Student: The target is small redox-active disulfide protein 2 from bacteria, or possibly one domain of it: MKTIKVLGPGCPKCKTMFHNVEEAVKQLGIDAEITKVEDIEEMMKYNVLTTPVLVIDEQIKIKGRIAQIDEIKDLLK

The starting design is an 81-residue minibinder: PPSSAERVRRIRIIIRALELLLQSDEHDEDFLRAMLRSVRQHLRELGVGELADAVVRAMREGDREEMRRFVREFRRMKAAQ

Structure prediction before any mutation:
Amino acid sequence: MKTIKVLGPGCPKCKTMFHNVEEAVKQLGIDAEITKVEDIEEMMKYNVLTTPVLVIDEQIKIKGRIAQIDEIKDLLK
Amino acid sequence: PPSSAERVRRIRIIIRALELLLQSDEHDEDFLRAMLRSVRQHLRELGVGELADAVVRAMREGDREEMRRFVREFRRMKAAQ
Repeated sequence: MKTIKVLGPGCPKCKTMFHNVEEAVKQLGIDAEITKVEDIEEMMKYNVLTTPVLVIDEQIKIKGRIAQIDEIKDLLK
Repeated sequence: PPSSAERVRRIRIIIRALELLLQSDEHDEDFLRAMLRSVRQHLRELGVGELADAVVRAMREGDREEMRRFVREFRRMKAAQ
């Protein structure tokens, strides 16, 4: 099971990233736990200074931009 | 609800992140504004209206120089304590 986190304070880019993650997981048909992290203090634990951030299995994959659905599918394999 | 000491700790964490962001090449205005909103709320809960007003000015102006001014004002008050 994959764990997927989208870090960001709920801005439009962050909402789009989360939607794209949901679509990628749906299209792949994989078992994944998808979580939004919007609390500033929780985000600071990842030592990131830009959002949105895509974290897969506790590894930061994308910072500071929206990942497209196909890109996310490739990262999830 | 958080204690006053916990709110100060949270403010310090966010201020450190703001300082790093303001001195870096990264340009994430949405993140900066989210941090300032959080700081403003904690300051209001602490009853420190002068600093909360400084945060409002930084948010209204929307530029990095006003945000740096707020950070300096916060640090000056802290040092005087």

Where does it sit on the target?

Tutor: It covers helical target residues Ile40, Glu41, Met43 and Met44, and loop residues Pro9, Cys11, Leu49, Thr50 and Thr51. All structures and binding outcomes here are computed predictions, not measurements.

Student: Binder Glu65, in helix 4, makes no lasting target contact. Is p.Glu65Arg an upgrade or a downgrade for binding?

Tutor: Neither; a sideways move is predicted. Arg65 also stays clear of the target. Only improvements are carried forward, so the starting design remains the current lead.

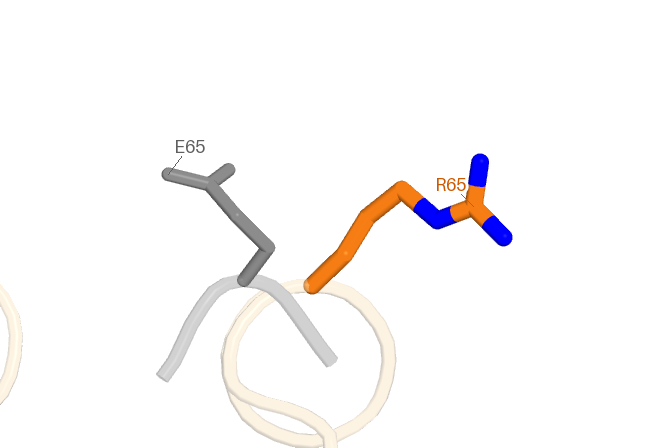
The p.Glu65Arg replacement, with the old side chain gray, the new one orange, and no target residue (otherwise blue) close enough to draw. Only one of the repeated predictions is pictured each time, with dashes for its possible hydrogen bonds; only those that persist from model to model count as bonds in the text.

Student: Binder loop residue Glu26 grazes target Leu49 and Thr50. Is p.Glu26His a help, a hindrance, or neither?

Tutor: Neither, really, in the prediction, although His26 settles against Thr50.

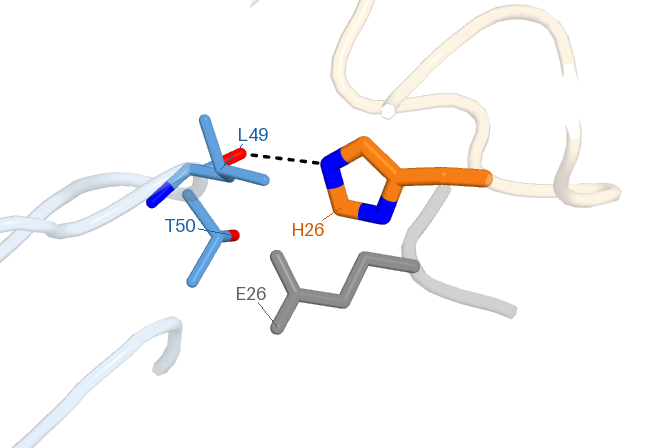
The p.Glu26His replacement beside target Leu49 and Thr50.

Student: Binder Ile13, in helix 1, brushes target Met44. Would you expect p.Ile13Val to loosen the hold?

Tutor: No, the predicted hold is about the same. Val13 rests against Met44, so the smaller branched side chain seems sufficient.

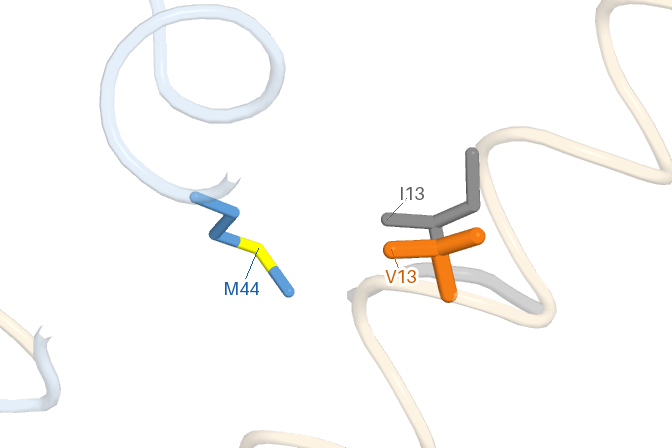
The p.Ile13Val replacement beside target Met44.

Student: Binder Arg10, in helix 1, forms a salt bridge with target Glu41. Might p.Arg10Lys bind more poorly?

Tutor: No; similar binding is expected. Lysine is also positive and preserves both the bridge and the packing against Glu41.

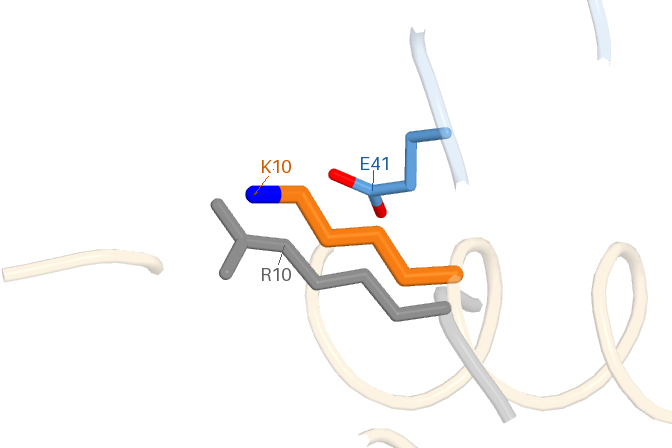
The p.Arg10Lys replacement beside target Glu41.

Student: Binder Asp30, in helix 2, lies against target Cys11. Is p.Asp30Phe an upgrade or a downgrade?

Tutor: A sideways move, as modelled. The ring reaches target Pro12 as well as Cys11, and binder Ile14 and Ala34 gain contacts, but binder Leu20 loses target Leu49. These changes may offset each other.

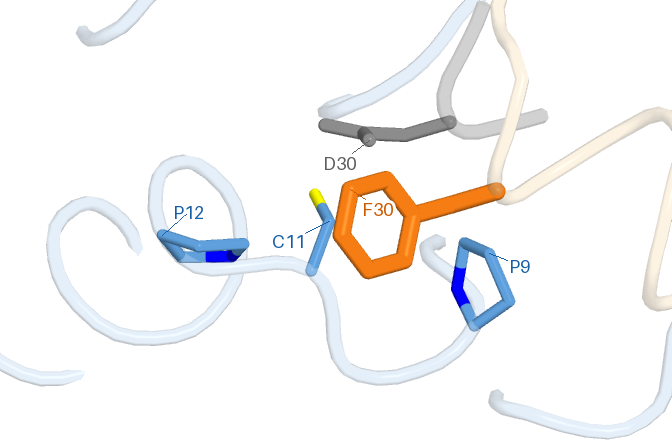
The p.Asp30Phe replacement with target Pro9, Cys11 and Pro12.

Student: Binder loop residue Asp28 hydrogen-bonds to target Thr50 and Thr51. What is your verdict on p.Asp28Leu?

Tutor: Neither help nor hindrance is predicted. Leu28 loses those bonds but leans on both threonines, and its backbone hydrogen-bonds to that of target Leu49, which may compensate.

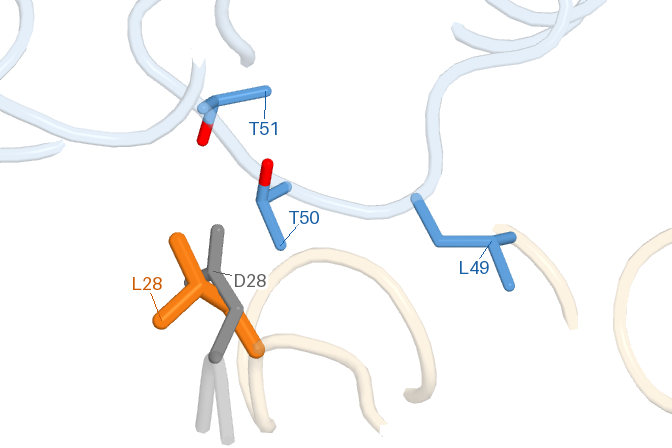
The p.Asp28Leu replacement with target Leu49, Thr50 and Thr51.

Student: Binder Phe31, in helix 2, touches target Ile40, Met43, Leu49 and Thr51. Would p.Phe31Val loosen the hold?

Tutor: No, it is predicted to tighten it, and this candidate becomes the current lead. Val31 keeps only Thr51. Binder Ile14 gains target Glu41 and Met44, and binder Ala34 gains target Ile40, though binder Leu20 leaves Leu49. A smaller side chain may let the helices seat better.

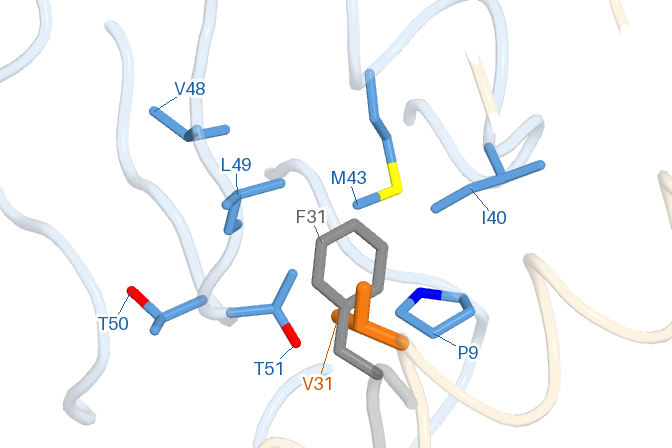
The p.Phe31Val replacement among target residues including Ile40, Met43, Leu49 and Thr51.

Student: Binder Lys78, in helix 4, has no stable target contact. Might p.Lys78Glu bind more poorly?

Tutor: No; predicted binding is similar. Glu78 has no target partner either, which probably explains why reversing the charge matters little.

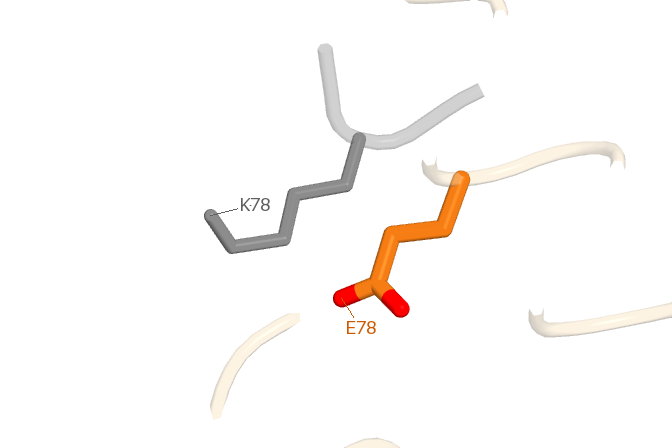
The p.Lys78Glu replacement, with no target residue close enough to draw.

Student: Binder Ala17, in helix 1, skims target Met44 and Leu49, while binder Asp28 hydrogen-bonds to target Thr51. Is p.Ala17Val with p.Asp28Leu an upgrade or a downgrade?

Tutor: A predicted downgrade, with no reliable placement of the binder to read contacts from. Leu28 is tolerated in the starting design, but the background now differs, so Val17 cannot take the blame alone.

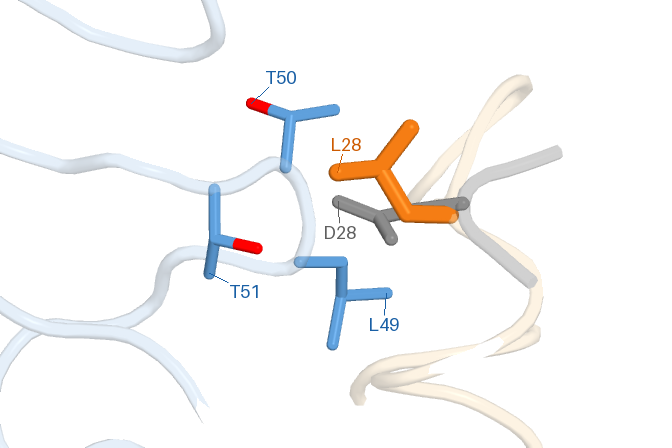
The p.Asp28Leu replacement from this pair, with target Leu49, Thr50 and Thr51.

Student: Binder Gln23, in helix 1, and Lys78 both lack lasting target contacts. Does p.Gln23Glu with p.Lys78Glu help or hinder?

Tutor: Neither, by the prediction. Both glutamates stay off the target, and binder Ile14 loses target Met44 at no evident cost.

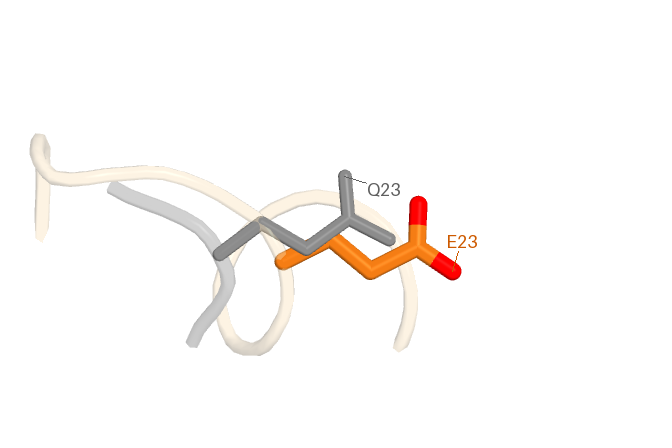
The p.Gln23Glu replacement, with no target residue in drawing range.

Student: Binder Asp30 touches target Cys11, and binder Val31 touches target Thr51. Would p.Asp30Glu with p.Val31Phe loosen the hold?

Tutor: Yes, the predicted hold loosens, and the binder's position becomes uncertain. Restoring the bulky ring is a plausible cause, but this candidate does not separate the replacements.

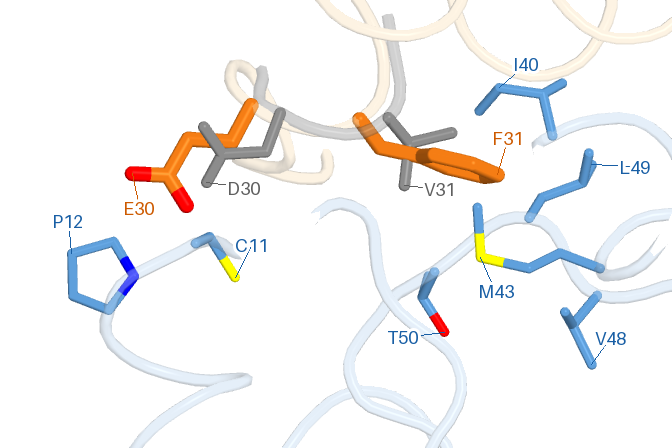
The p.Asp30Glu and p.Val31Phe replacements near target residues including Cys11, Ile40, Met43 and Leu49.

Student: Binder Ile13 still brushes target Met44. Might p.Ile13Val make the current lead bind more poorly?

Tutor: No; similar binding is expected in this background too. Val13 makes only glancing contact with Met44.

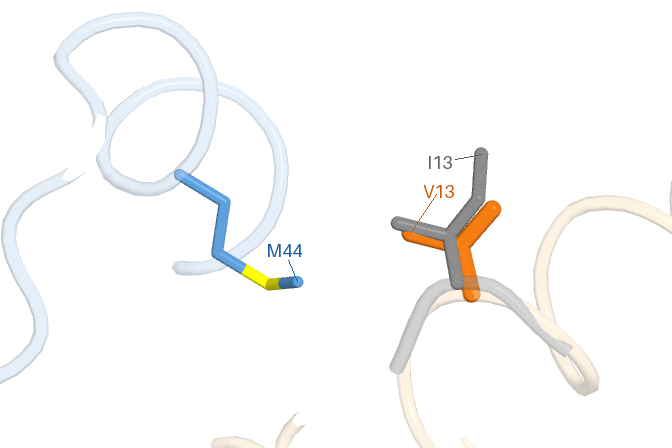
The p.Ile13Val replacement next to target Met44.

Student: Binder Met35, in helix 2, rests on target Ile40. Is p.Met35Arg an upgrade or a downgrade?

Tutor: A large predicted downgrade. No dependable bound arrangement emerges, but a charged group probably fares badly against this hydrophobic patch, where it would shed water without finding a partner.

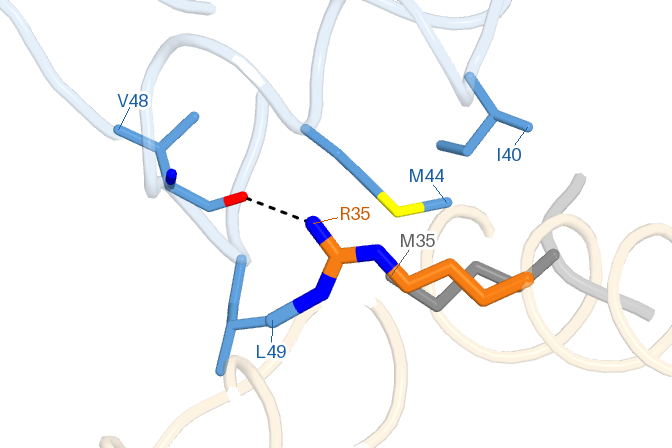
The p.Met35Arg replacement with target Ile40, Met44, Val48 and Leu49.

Student: Binder Leu21, in helix 1, meets target Leu49, and binder Asp28 bonds to target Thr51. What is your verdict on p.Leu21Lys with p.Asp28Ser?

Tutor: A severe hindrance is predicted, and the binder cannot be placed with confidence. Lysine may spoil a hydrophobic contact, and serine may be too short for the hydrogen bonds; either or both could be responsible.

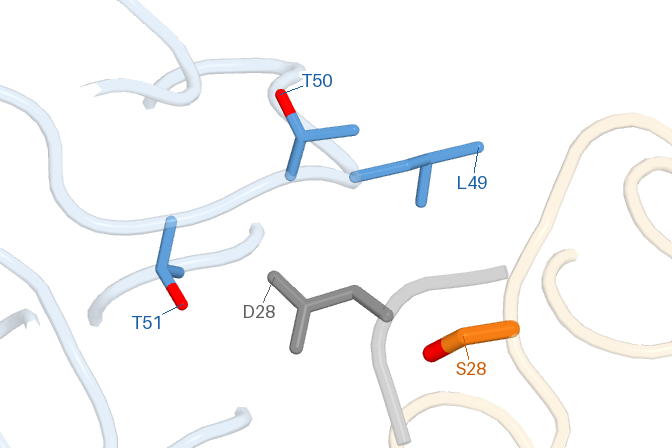
The p.Asp28Ser replacement, with the candidate laid onto the earlier design's pose beside target Leu49, Thr50 and Thr51.

Student: Binder Phe70, in helix 4, has no persistent target contact. Would you expect p.Phe70Tyr to loosen the hold?

Tutor: No, the predicted hold tightens greatly, making this the current lead. Tyr70 also stays off the target. Elsewhere, binder Ile13 gains target Glu41 and binder Leu20 gains target Met44 and Asn47, while binder Ile14 and Asp30 lose contacts. The added hydroxyl may shift the binder's helices, but the contacts do not reveal the cause.

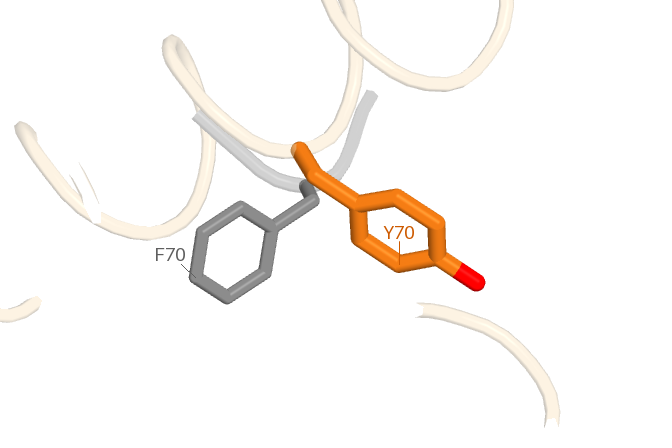
The p.Phe70Tyr replacement, with the old binder laid onto the new pose and no target residue close enough to draw.

Student: Binder Ser38, in helix 2, hydrogen-bonds to target Glu41. Might p.Ser38Tyr bind more poorly?

Tutor: Yes, far poorer binding is expected. Tyr38 still bonds to Glu41 and presses on target Ile40 and Met44. However, binder Met35 loses Ile40, and binder Ile13 and His42 lose their packing and hydrogen bond, respectively, with Glu41. The ring probably crowds out useful neighbours.

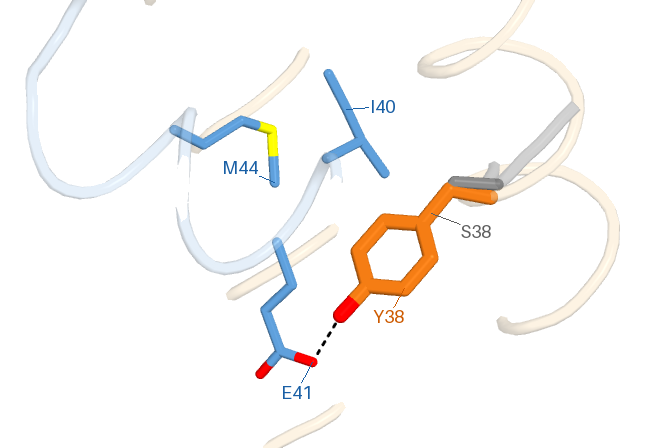
The p.Ser38Tyr replacement with target Ile40, Glu41 and Met44.

Student: Binder Val31 now sits against target Leu49. Is p.Val31Phe alone an upgrade or a downgrade?

Tutor: A downgrade, as computed, even though Phe31 reaches target Ile40, Met43, Met44, Val48, Leu49 and Thr51. Touching more of the target need not mean fitting better, and this again suggests that the ring is too bulky.

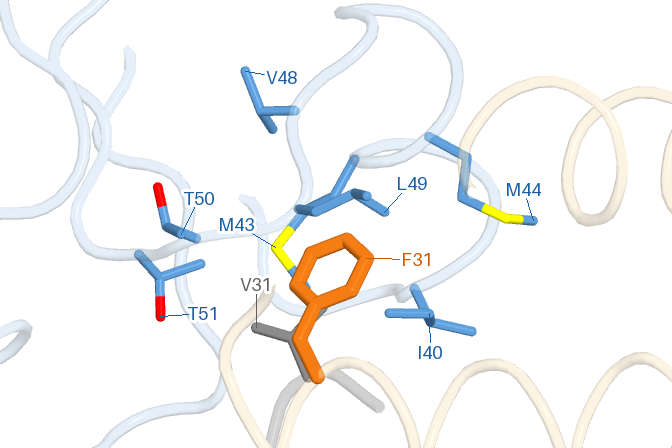
The p.Val31Phe replacement among target residues including Ile40, Met43, Met44 and Leu49.

Student: Binder Arg16, in helix 1, lies along target Met44, and binder loop residue His27 touches target Leu49. Is p.Arg16Lys with p.His27Val a help, a hindrance, or neither?

Tutor: A predicted help, and both enter the current lead. Lys16 keeps Met44 and adds a hydrogen bond to target Asn47, while Val27 gives Leu49 a nonpolar partner. Either could account for the gain.

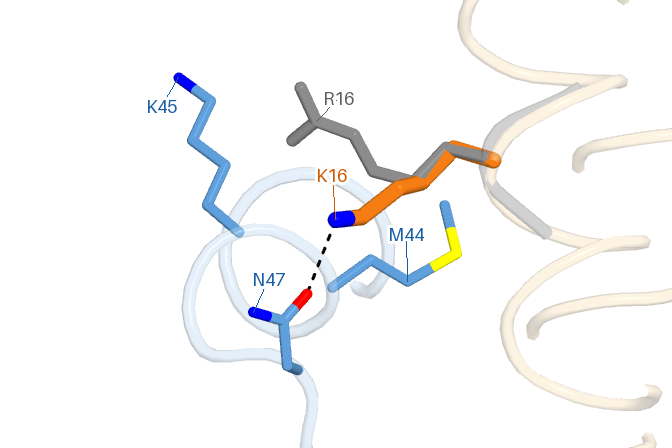
The p.Arg16Lys replacement with target Met44, Lys45 and Asn47.

Student: Binder Leu20, in helix 1, contacts target Met44, Asn47 and Leu49, and binder Val31 also meets Leu49. Would p.Leu20His with p.Val31Met loosen the hold?

Tutor: Yes, it loosens greatly in the prediction. His20 only grazes Leu49, while Met31 spreads over target Ile40, Met43 and Leu49. Binder Lys16 loses Met44 and Asn47, although binder Arg10 gains a salt bridge with target Glu41. Polarity at position 20, bulk at 31, or both may displace helix 1.

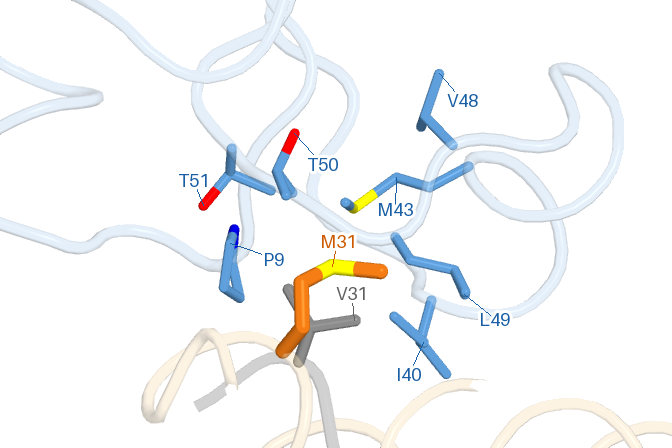
The p.Val31Met replacement among target residues including Ile40, Met43 and Leu49.

Student: Which design comes out best overall?

Tutor: The one carrying p.Phe31Val, p.Phe70Tyr, p.Arg16Lys and p.His27Val. It is predicted to bind far better than the start, with a confidently modelled interface: PPSSAERVRRIRIIIKALELLLQSDEVDEDVLRAMLRSVRQHLRELGVGELADAVVRAMREGDREEMRRYVREFRRMKAAQ

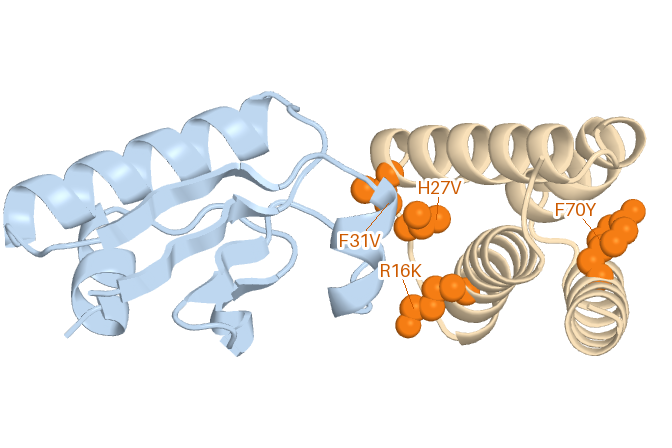
The whole final complex, with the target pale blue, the binder pale orange, and side chains that differ from the start as orange spheres.

Student: What does this target want from a binder?

Tutor: The predictions favor nonpolar cover for target Ile40, Met44 and Leu49, supplied by binder Leu20, Val27, Val31, Ala34 and Met35. Hydrogen bonds surround that patch: binder Lys16 to target Asn47, binder Ser38 and His42 to target Glu41, and binder Asp28 to the backbone of target Leu49 and Thr51. They also favor tyrosine over phenylalanine at binder position 70, apparently through an indirect effect.

On the binder, they favor keeping positions 31 and 38 compact, avoiding phenylalanine at 31, tyrosine at 38 and arginine at 35. Polar or charged replacements for Leu20 and Leu21 also look risky, though that evidence comes only from paired replacements.